# Reshaping an antibody against Salivary protein 15 Ipac-1

The target is Salivary protein 15 Ipac-1 from Ixodes pacificus: NVSATNKAGSSKNAKDTEGKKEILRFPRFIPNPKELATKLLDICKEHEKDSPSSYTAINDKHLDFKNCTFLCKHGPHKNVTLALPEETPCGPSGQTCADKSKCVGHIPGC

The starting antibody Fv, numbered sequentially along each of VH and VL: VH: QVQLVQSGAEVKKPGASVKVSCKASGYTFTDYYMHWVRQAPGQGLEWMGYIDPDDDETNYHQNFKDRVTMTRDTSISTAYMELSRLRSDDTAVYYCARHPIYPDDKPGFDPWGQGTTVTVSS VL: DIVMSQSPSSLSASVGDRVTITCKSSQSLYSSSFKKNFLAWYQQKPGKSPKLLIYWASSRESGVPDRFSGSGSGTDFTLTISSLQPEDFATYYCQQSEKGTTFGQGTKLEIK

In silico complex, binder last:
């Protein structure tokens, strides 16, 4: 019986809590996933600075490289969708979020 | 039709555990947090915690942290709350309630399950 | 926890009356980042589950009659029923969601 474990085929969160950060599964066109994840978590913390919580997370399921947005998870009522940084790659051919009209996003199987 | 249907009433002795189920239908189960709230007889509402059914992340109120476990089975769209080491003052109606994960949905607990009465007596 | 205090704890009123229920929080529920007060109101009839009435302090949930209104900001909030109807007999709860979730202790409304 493993009912007390959080080990499932679910999407993984990167969190800034007492727990360890987990590596997000980003598209192959992202050259340094850890660096991007850290930058996004920092953006989330800055956004909530006047209503701080002990919980900040992002999840690869909620990154939208076609529209260049991501979800900051702070818990019920406090989740917010924010823009990805302009330099963020958004396709395999050098596209970045500086020009969203060129973004292709993640193509499954590629 | 969005619905949350909970398991039936339970009678337990002190020291036992109870596991309440909450089956969701009519919506994408993994797009919504599931909260658990209880109400002792003649008393108000007491928030216990929530689970994110997509990634299994939980957050428990400090009063229940040592005794509660919230889980889910996404294949049958069902959330579970288990409370251990029951005491007589755990006698209550236990509710599940849904809240959106995405911020462009309106906030608030809607809907709630019908409630599950748990009676703890010697 | 943010403490939520409701008053009165109970009241009786007649059909047609204007009824006011107040809720006070121990900390501000307003967020300048979100530009919202994290406060909701729920109605609960005997033997039934709670029903969401108001979110963000003053936004009415779909299907809720317009005689129900919420107001206030920061630490002081009010639910008003402008013309009481027989079906409004219930207990009313405020709920903060600024830090975790806390409910007020409830206000029981009885109708003659």
């Amino acid at each position: 019986n493993v009912s007390a474990t959080n080990k499932a085929g679910s999407s993984k969160n990167a969190k800034d809590t007492e727990g360890k950060k987990e590596i997000l599964r980003f598209p192959r066109f992202i050259p340094n996933p850890k660096e991007l994840a850290t930058k996004l978590l920092d953006i989330c913390k800055e956004h909530e600075k006047d209503s701080p919580s002990s919980y900040t997370a992002i999840n690869d399921k909620h990154l939208d490289f076609k529209n260049c947005t991501f979800l900051c998870k702070h818990g019920p009522h406090k989740n917010v969708t924010l823009a990805l940084p302009e330099e963020t790659p958004c396709g395999p051919s050098g596209q970045t979020c500086a020009d969203k009209s060129k973004c292709v996003g993640h193509i499954p199987g590629c | 039709q969005v619905q949350l249907v909970q398991s039936g009433a339970e009678v337990k002795k002190p020291g036992a555990s109870v596991k309440v189920s909450c089956k969701a239908s009519g919506y994408t189960f993994t797009d919504y947090y599931m909260h658990w709230v209880r109400q002792a007889p003649g008393q108000g509402l007491e928030w216990m915690g929530y689970i994110d059914p997509d990634d299994d992340e939980t957050n428990y109120h400090q009063n229940f942290k040592d005794r509660v476990t919230m889980t889910r089975d996404t294949s049958i769209s069902t959330a579970y709350m288990e409370l251990s080491r029951l005491r007589s003052d755990d006698t209550a109606v236990y509710y599940c309630a849904r809240h959106p994960i995405y911020p462009d949905d309106k906030p608030g607990f809607d809907p709630w399950g019908q409630g599950t009465t748990v009676t703890v007596s010697s | 926890d943010i403490v939520m205090s409701q008053s009165p704890s109970s009241l009786s009123a007649s059909v047609g009356d204007r009824v006011t229920i107040t809720c006070k929080s121990s900390q501000s529920l307003y967020s300048s980042s979100f530009k919202k007060n994290f406060l909701a109101w729920y109605q609960q009839k005997p033997g039934k589950s709670p029903k969401l009435l108001i979110y963000w302090a003053s936004s009415r949930e779909s299907g809720v009659p317009d005689r129900f209104s919420g107001s206030g900001s920061g630490t002081d909030f009010t639910l008003t029923i402008s013309s009481l109807q027989p079906e409004d007999f219930a207990t009313y709860y405020c709920q903060q969601s600024e830090k975790g979730t806390t409910f007020g202790q409830g206000t029981k409304l009885e109708i003659k």

All structures here are computer models, and every effect on binding is predicted from them rather than measured.

## The VL loops and VH position 99

Does VL S31H sacrifice binding strength? No, predicted strength is preserved. Serine hydrogen-bonds to target S51, whereas histidine finds no steady partner. The pose shifts and VH gains hydrogen bonds, which may compensate. The starting design remains the parent sequence, the best so far, on which the next trial builds.

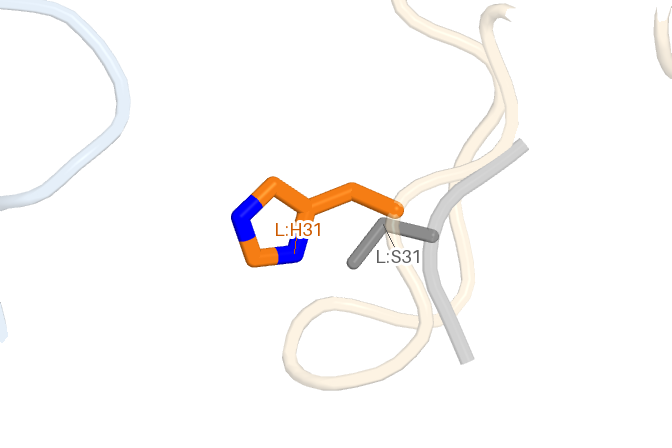
VL S31H, with the old side chain (gray) overlaid on the new pose (new side chain orange) and no target residue (blue in other close-ups) near enough to draw. Each close-up shows one of several predicted models, with close polar atoms joined by dashes; the text goes by what most predictions agree on, which may be fewer bonds.

Does VH H99G with VL F38L/E98Y render the binder less effective? Yes, it is predicted to be far less effective. The original residues grip target P76, H77 and K78, and the variant has no reliable pose. Disturbing that loop from several sides may be too much, though no single change can be blamed.

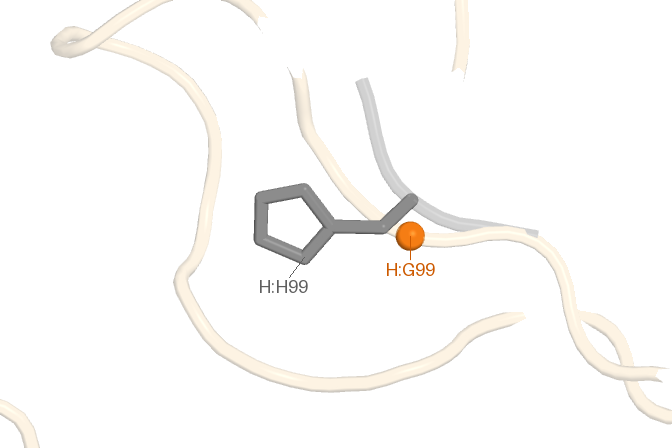
VH H99G, old binder overlaid on the new pose, with no target residue in range.

How does VL S33N stack up against the parent sequence? It falls behind in predicted binding. Serine only grazes target H47, E48 and D50, while asparagine hydrogen-bonds to the backbone of H47 and E48 and rests against E48. These added contacts do not explain the decline.

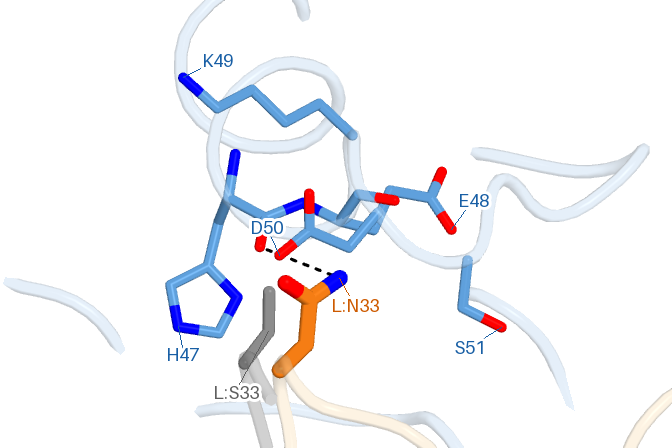
VL S33N beside target H47 through S51.

Should VL S97L be avoided? Not necessarily; the prediction is neutral. Serine packs against target H77 and hydrogen-bonds to it, while leucine bonds through its backbone. In the shifted pose, that histidine loses VH H99 but gains a backbone bond from VL E98, perhaps an even trade.

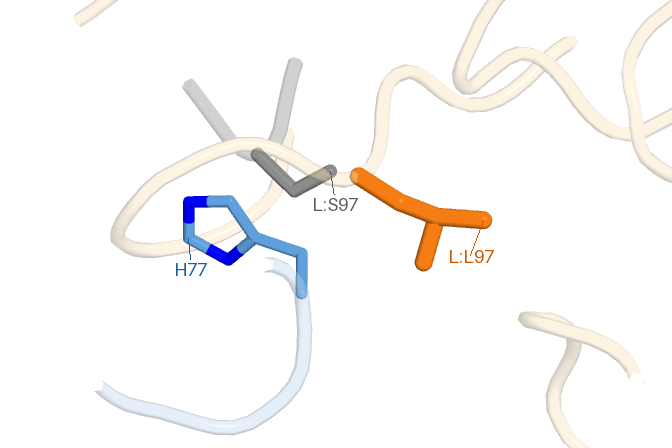
VL S97L beside target H77.

## CDR-H2

Would VH D54Y make the binder better? Probably, yes: predicted binding improves, and the change enters the parent sequence. Aspartate forms a salt bridge with target K61. Tyrosine gives that up but lies against target K12, N59 and K61 and hydrogen-bonds to D60. A broad ring with a polar tip plausibly suits this mix of lysine carbon chains and polar groups.

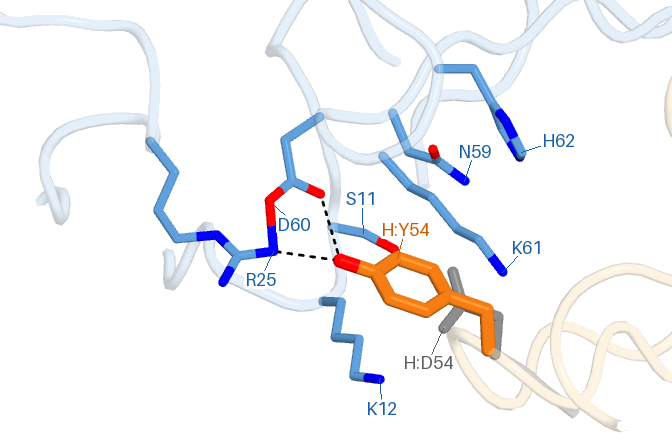
VH D54Y among target K12, N59, D60 and K61.

## The VL loops and CDR-H3

How should VL F38Y be ranked against the parent sequence? Probably below it, though the prediction is uncertain. Either ring only brushes target H77, so the hydroxyl earns no new bond. The pose moves and VL E98 loses its salt bridge to target K78, a possible cost.

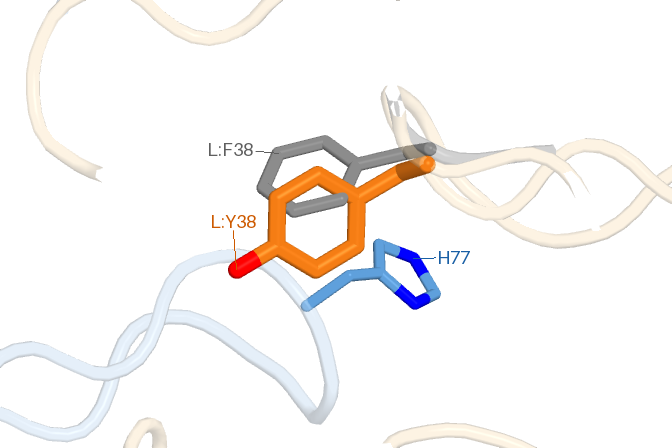
VL F38Y near target H77, old binder overlaid on the new pose.

Does VL K99Y sacrifice binding strength? No, computed strength holds about steady. Lysine has no lasting contact, while tyrosine settles against target S53, S54, Y55 and H74 and hydrogen-bonds to the backbone there. The contacts do not explain why this brings no gain, and lysine stays.

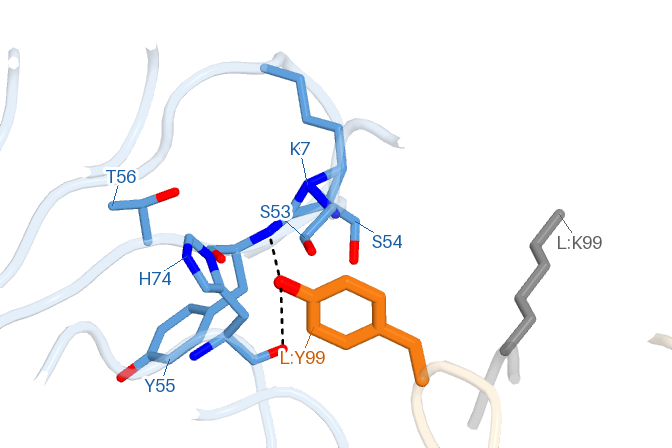
VL K99Y near target S53, S54, Y55 and H74, old binder overlaid on the new pose.

Does VH P103L render the binder less effective? Yes, far less, according to the prediction. Proline nestles against target L71, N79 and V80, and with leucine no dependable pose emerges. Both are nonpolar, so the likely problem is leucine's bulk, perhaps together with a looser backbone.

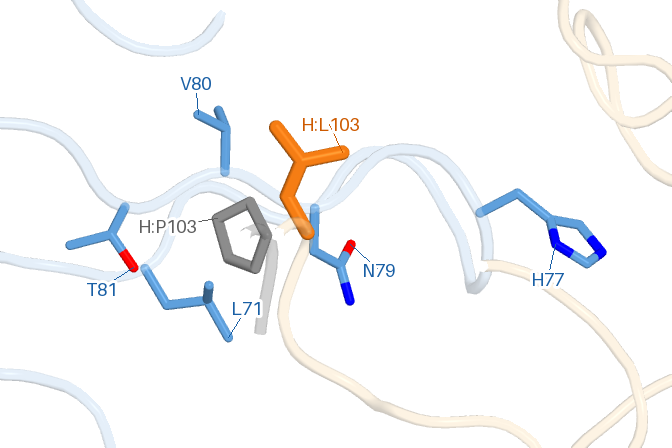
VH P103L with target L71, N79 and V80.

How does VL S33I stack up against the parent sequence? Roughly level in modelled binding, so it is not kept. Serine skims target H47, and isoleucine skims H47 and S51. The hydrophobic side chain apparently finds little to bury itself against.

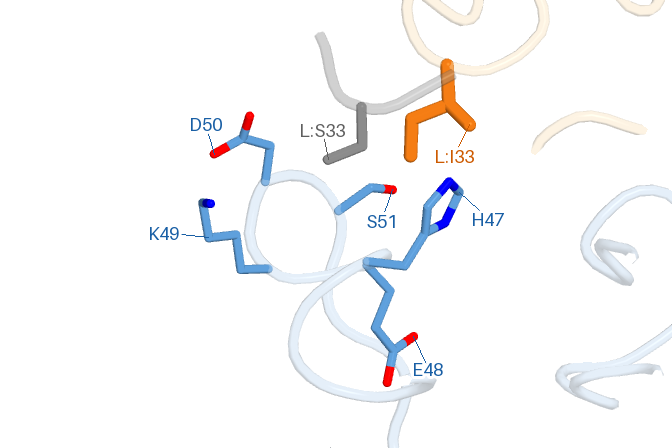
VL S33I beside target H47 through S51.

Should VL S31D be avoided? No, it boosts predicted binding and joins the parent sequence. Serine has no steady partner at this stage, whereas aspartate forms a salt bridge with target K78. Complementary charge probably explains the gain, which histidine did not deliver here.

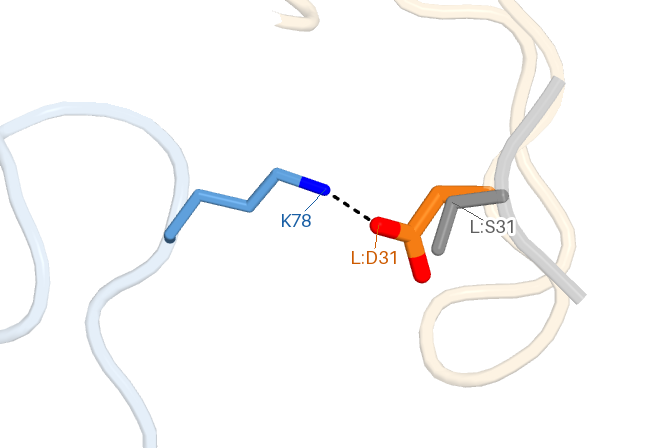
VL S31D with target K78, old binder overlaid on the new pose.

## VH position 54 and the surrounding loops

Would VH Y54D/P103S with VL E98N make the binder better? Probably not; it is predicted to be far worse, with no trustworthy pose. The changes replace the tyrosine on target N59 through K61, the proline on target L71, N79 and V80, and a charge partner of target K78. Their separate costs cannot be read from this trial.

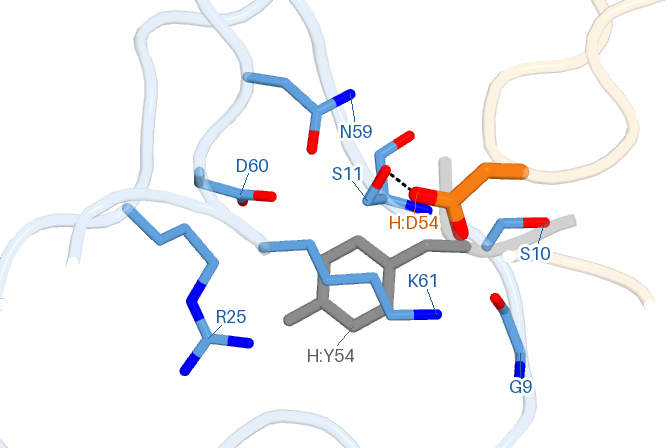
VH Y54D with target N59, D60 and K61.

How should VH Y54L/E57Y/I101P be ranked against the parent sequence? Far below it in predicted binding. Beforehand, VH Y54 hydrogen-bonds to target D60, VH E57 pairs with target K73, and the VH I101 backbone bonds to target N79. Afterward, the binder cannot be placed with confidence. Lost charge, a lost ring and a constrained backbone could each contribute.

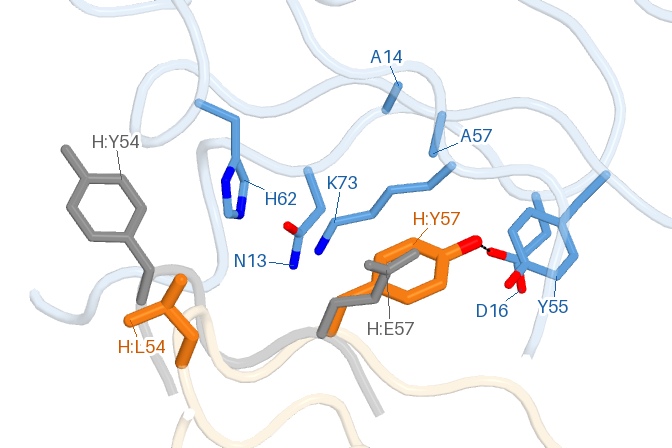
VH Y54L/E57Y with target N13, H62 and K73.

Does VH Y54D with VL D31S/E98N sacrifice binding strength? Yes, predicted strength falls sharply. The pose shifts, and VH D54 regains its salt bridge to target K61 but lacks tyrosine's wider contacts. Target K78 loses both salt bridges, though the VL N98 backbone bonds to it. Undoing both earlier gains while removing another charge plausibly accounts for the fall.

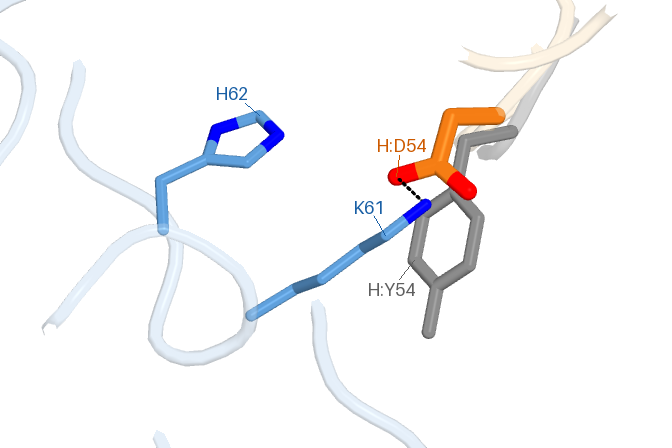
VH Y54D near target K61 and H62, old binder overlaid on the new pose.

## Around target H77 and K78

Does VH H99T with VL D31S/S33Q render the binder less effective? No, it is predicted to be more effective, and all three changes enter the parent sequence. Threonine keeps histidine's packing on target H77 but loses the hydrogen bond and the contact with target P76, while VH P107 now meets H77 too. VL Q33 adds a hydrogen bond to target H47, and VL S31 gives up the salt bridge to target K78. A smaller residue at VH 99 may let the loop settle closer, but no change can be credited alone.

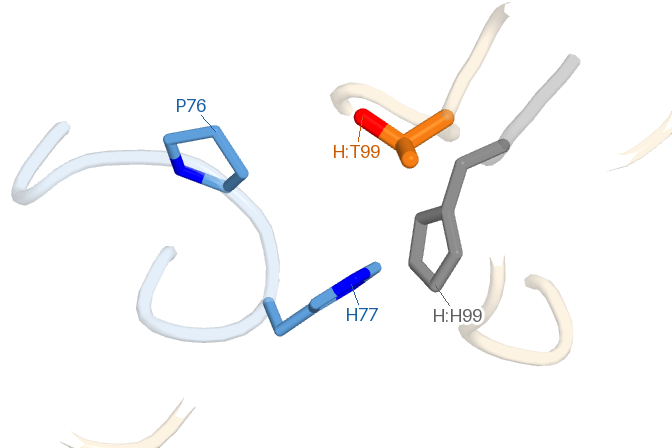
VH H99T with target P76 and H77.

How does VL E98F stack up against the parent sequence? About level in computed binding, so glutamate stays. Phenylalanine loses the salt bridge to target K78, keeps the backbone hydrogen bond, and leans on target D50. New packing and added VH contacts may offset the missing charge.

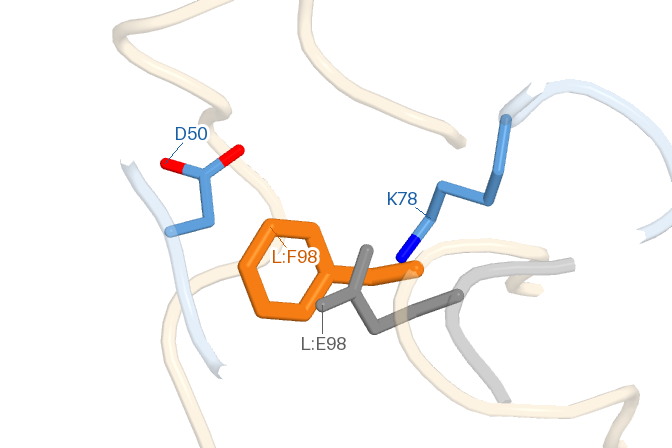
VL E98F with target D50 and K78.

## The VH loops at target N79 and N59

Should VH I101P be avoided? Yes, predicted binding drops steeply. Isoleucine's backbone hydrogen-bonds to target N79, whereas proline hardly reaches it and the pose shifts. Proline has no backbone NH to donate and restricts the loop's shape, either of which could break that bond.

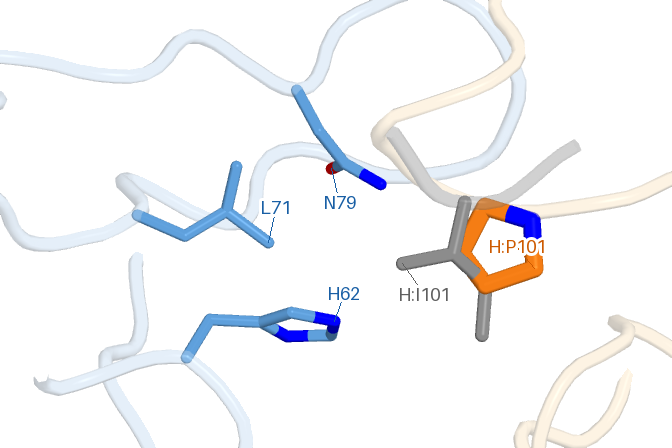
VH I101P with target H62, L71 and N79.

Would VH P103S make the binder better? Probably not; it looks slightly worse in the prediction. Serine trades proline's packing on target L71, N79 and V80 for contact with target H77 and a hydrogen bond to the N79 backbone. Set beside leucine's result, this suggests that the site tolerates a small residue much better than a bulky one.

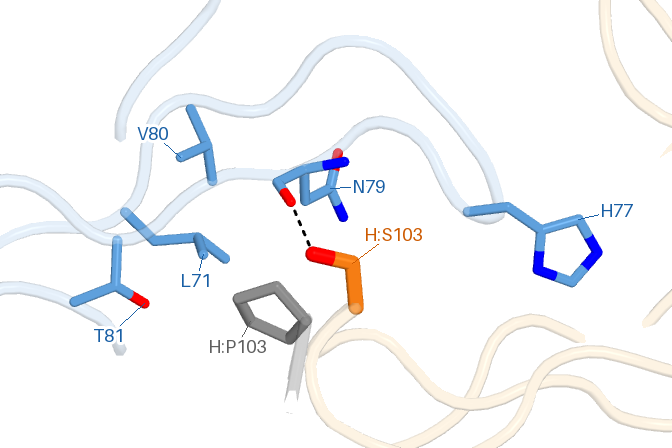
VH P103S with target L71, H77, N79 and V80.

How should VH Y54P be ranked against the parent sequence? Level with it in predicted binding, so tyrosine stays. Of tyrosine's contacts with target K12, N59, D60 and K61, proline keeps only N59. The pose shifts, and VH T30 and D31 move from target K61 to H62, which may compensate.

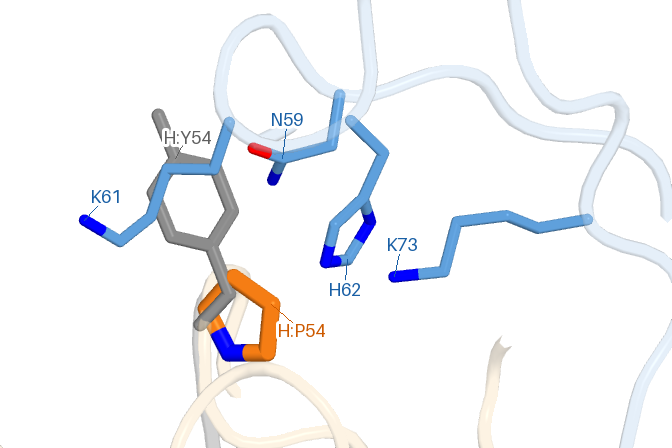
VH Y54P near target N59, K61 and H62, old binder overlaid on the new pose.

## The whole interface

The best design carries VH D54Y/H99T and VL S33Q, and is predicted to bind far better than the start: VH: QVQLVQSGAEVKKPGASVKVSCKASGYTFTDYYMHWVRQAPGQGLEWMGYIDPYDDETNYHQNFKDRVTMTRDTSISTAYMELSRLRSDDTAVYYCARTPIYPDDKPGFDPWGQGTTVTVSS VL: DIVMSQSPSSLSASVGDRVTITCKSSQSLYSSQFKKNFLAWYQQKPGKSPKLLIYWASSRESGVPDRFSGSGSGTDFTLTISSLQPEDFATYYCQQSEKGTTFGQGTKLEIK

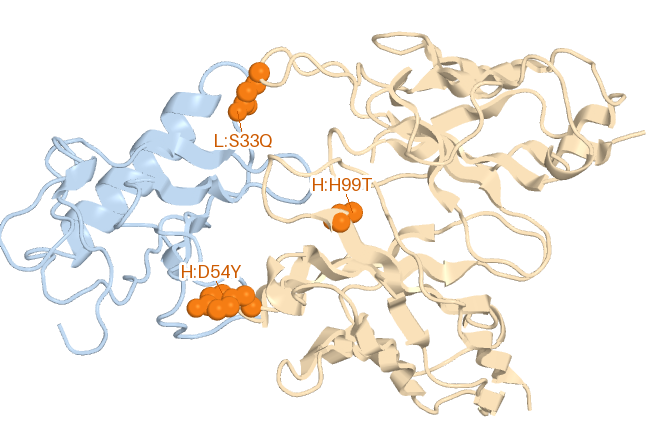
The final complex, target pale blue and binder pale orange, with side chains that differ from the start as orange spheres.

What does this target want from a binder? The predictions favor a close fit around its stretch from G75 to V80. Rings at VH Y33, H35 and Y50 cover target P76, and compact VH T99, VH P107 and VL S97 meet target H77. Target K78 lies against VL F34 and F38 and pairs with VL E98. A nearby acid can help there, although phenylalanine serves about as well at VL 98. In CDR-H3, the predictions favor a backbone at VH 101 that can bond to target N79, and proline at VH 103.

In CDR-H2, they favor acids at VH 52, 55 and 57 facing target K73 and K15, and tyrosine over aspartate at VH 54, where proline does about as well as tyrosine.

They argue most strongly against VH I101P, VH P103L and stripping several anchoring contacts at once, and also against VL S33N and probably VL F38Y. Extra contacts at VL 33 or VL 99 do not in themselves promise better predicted binding.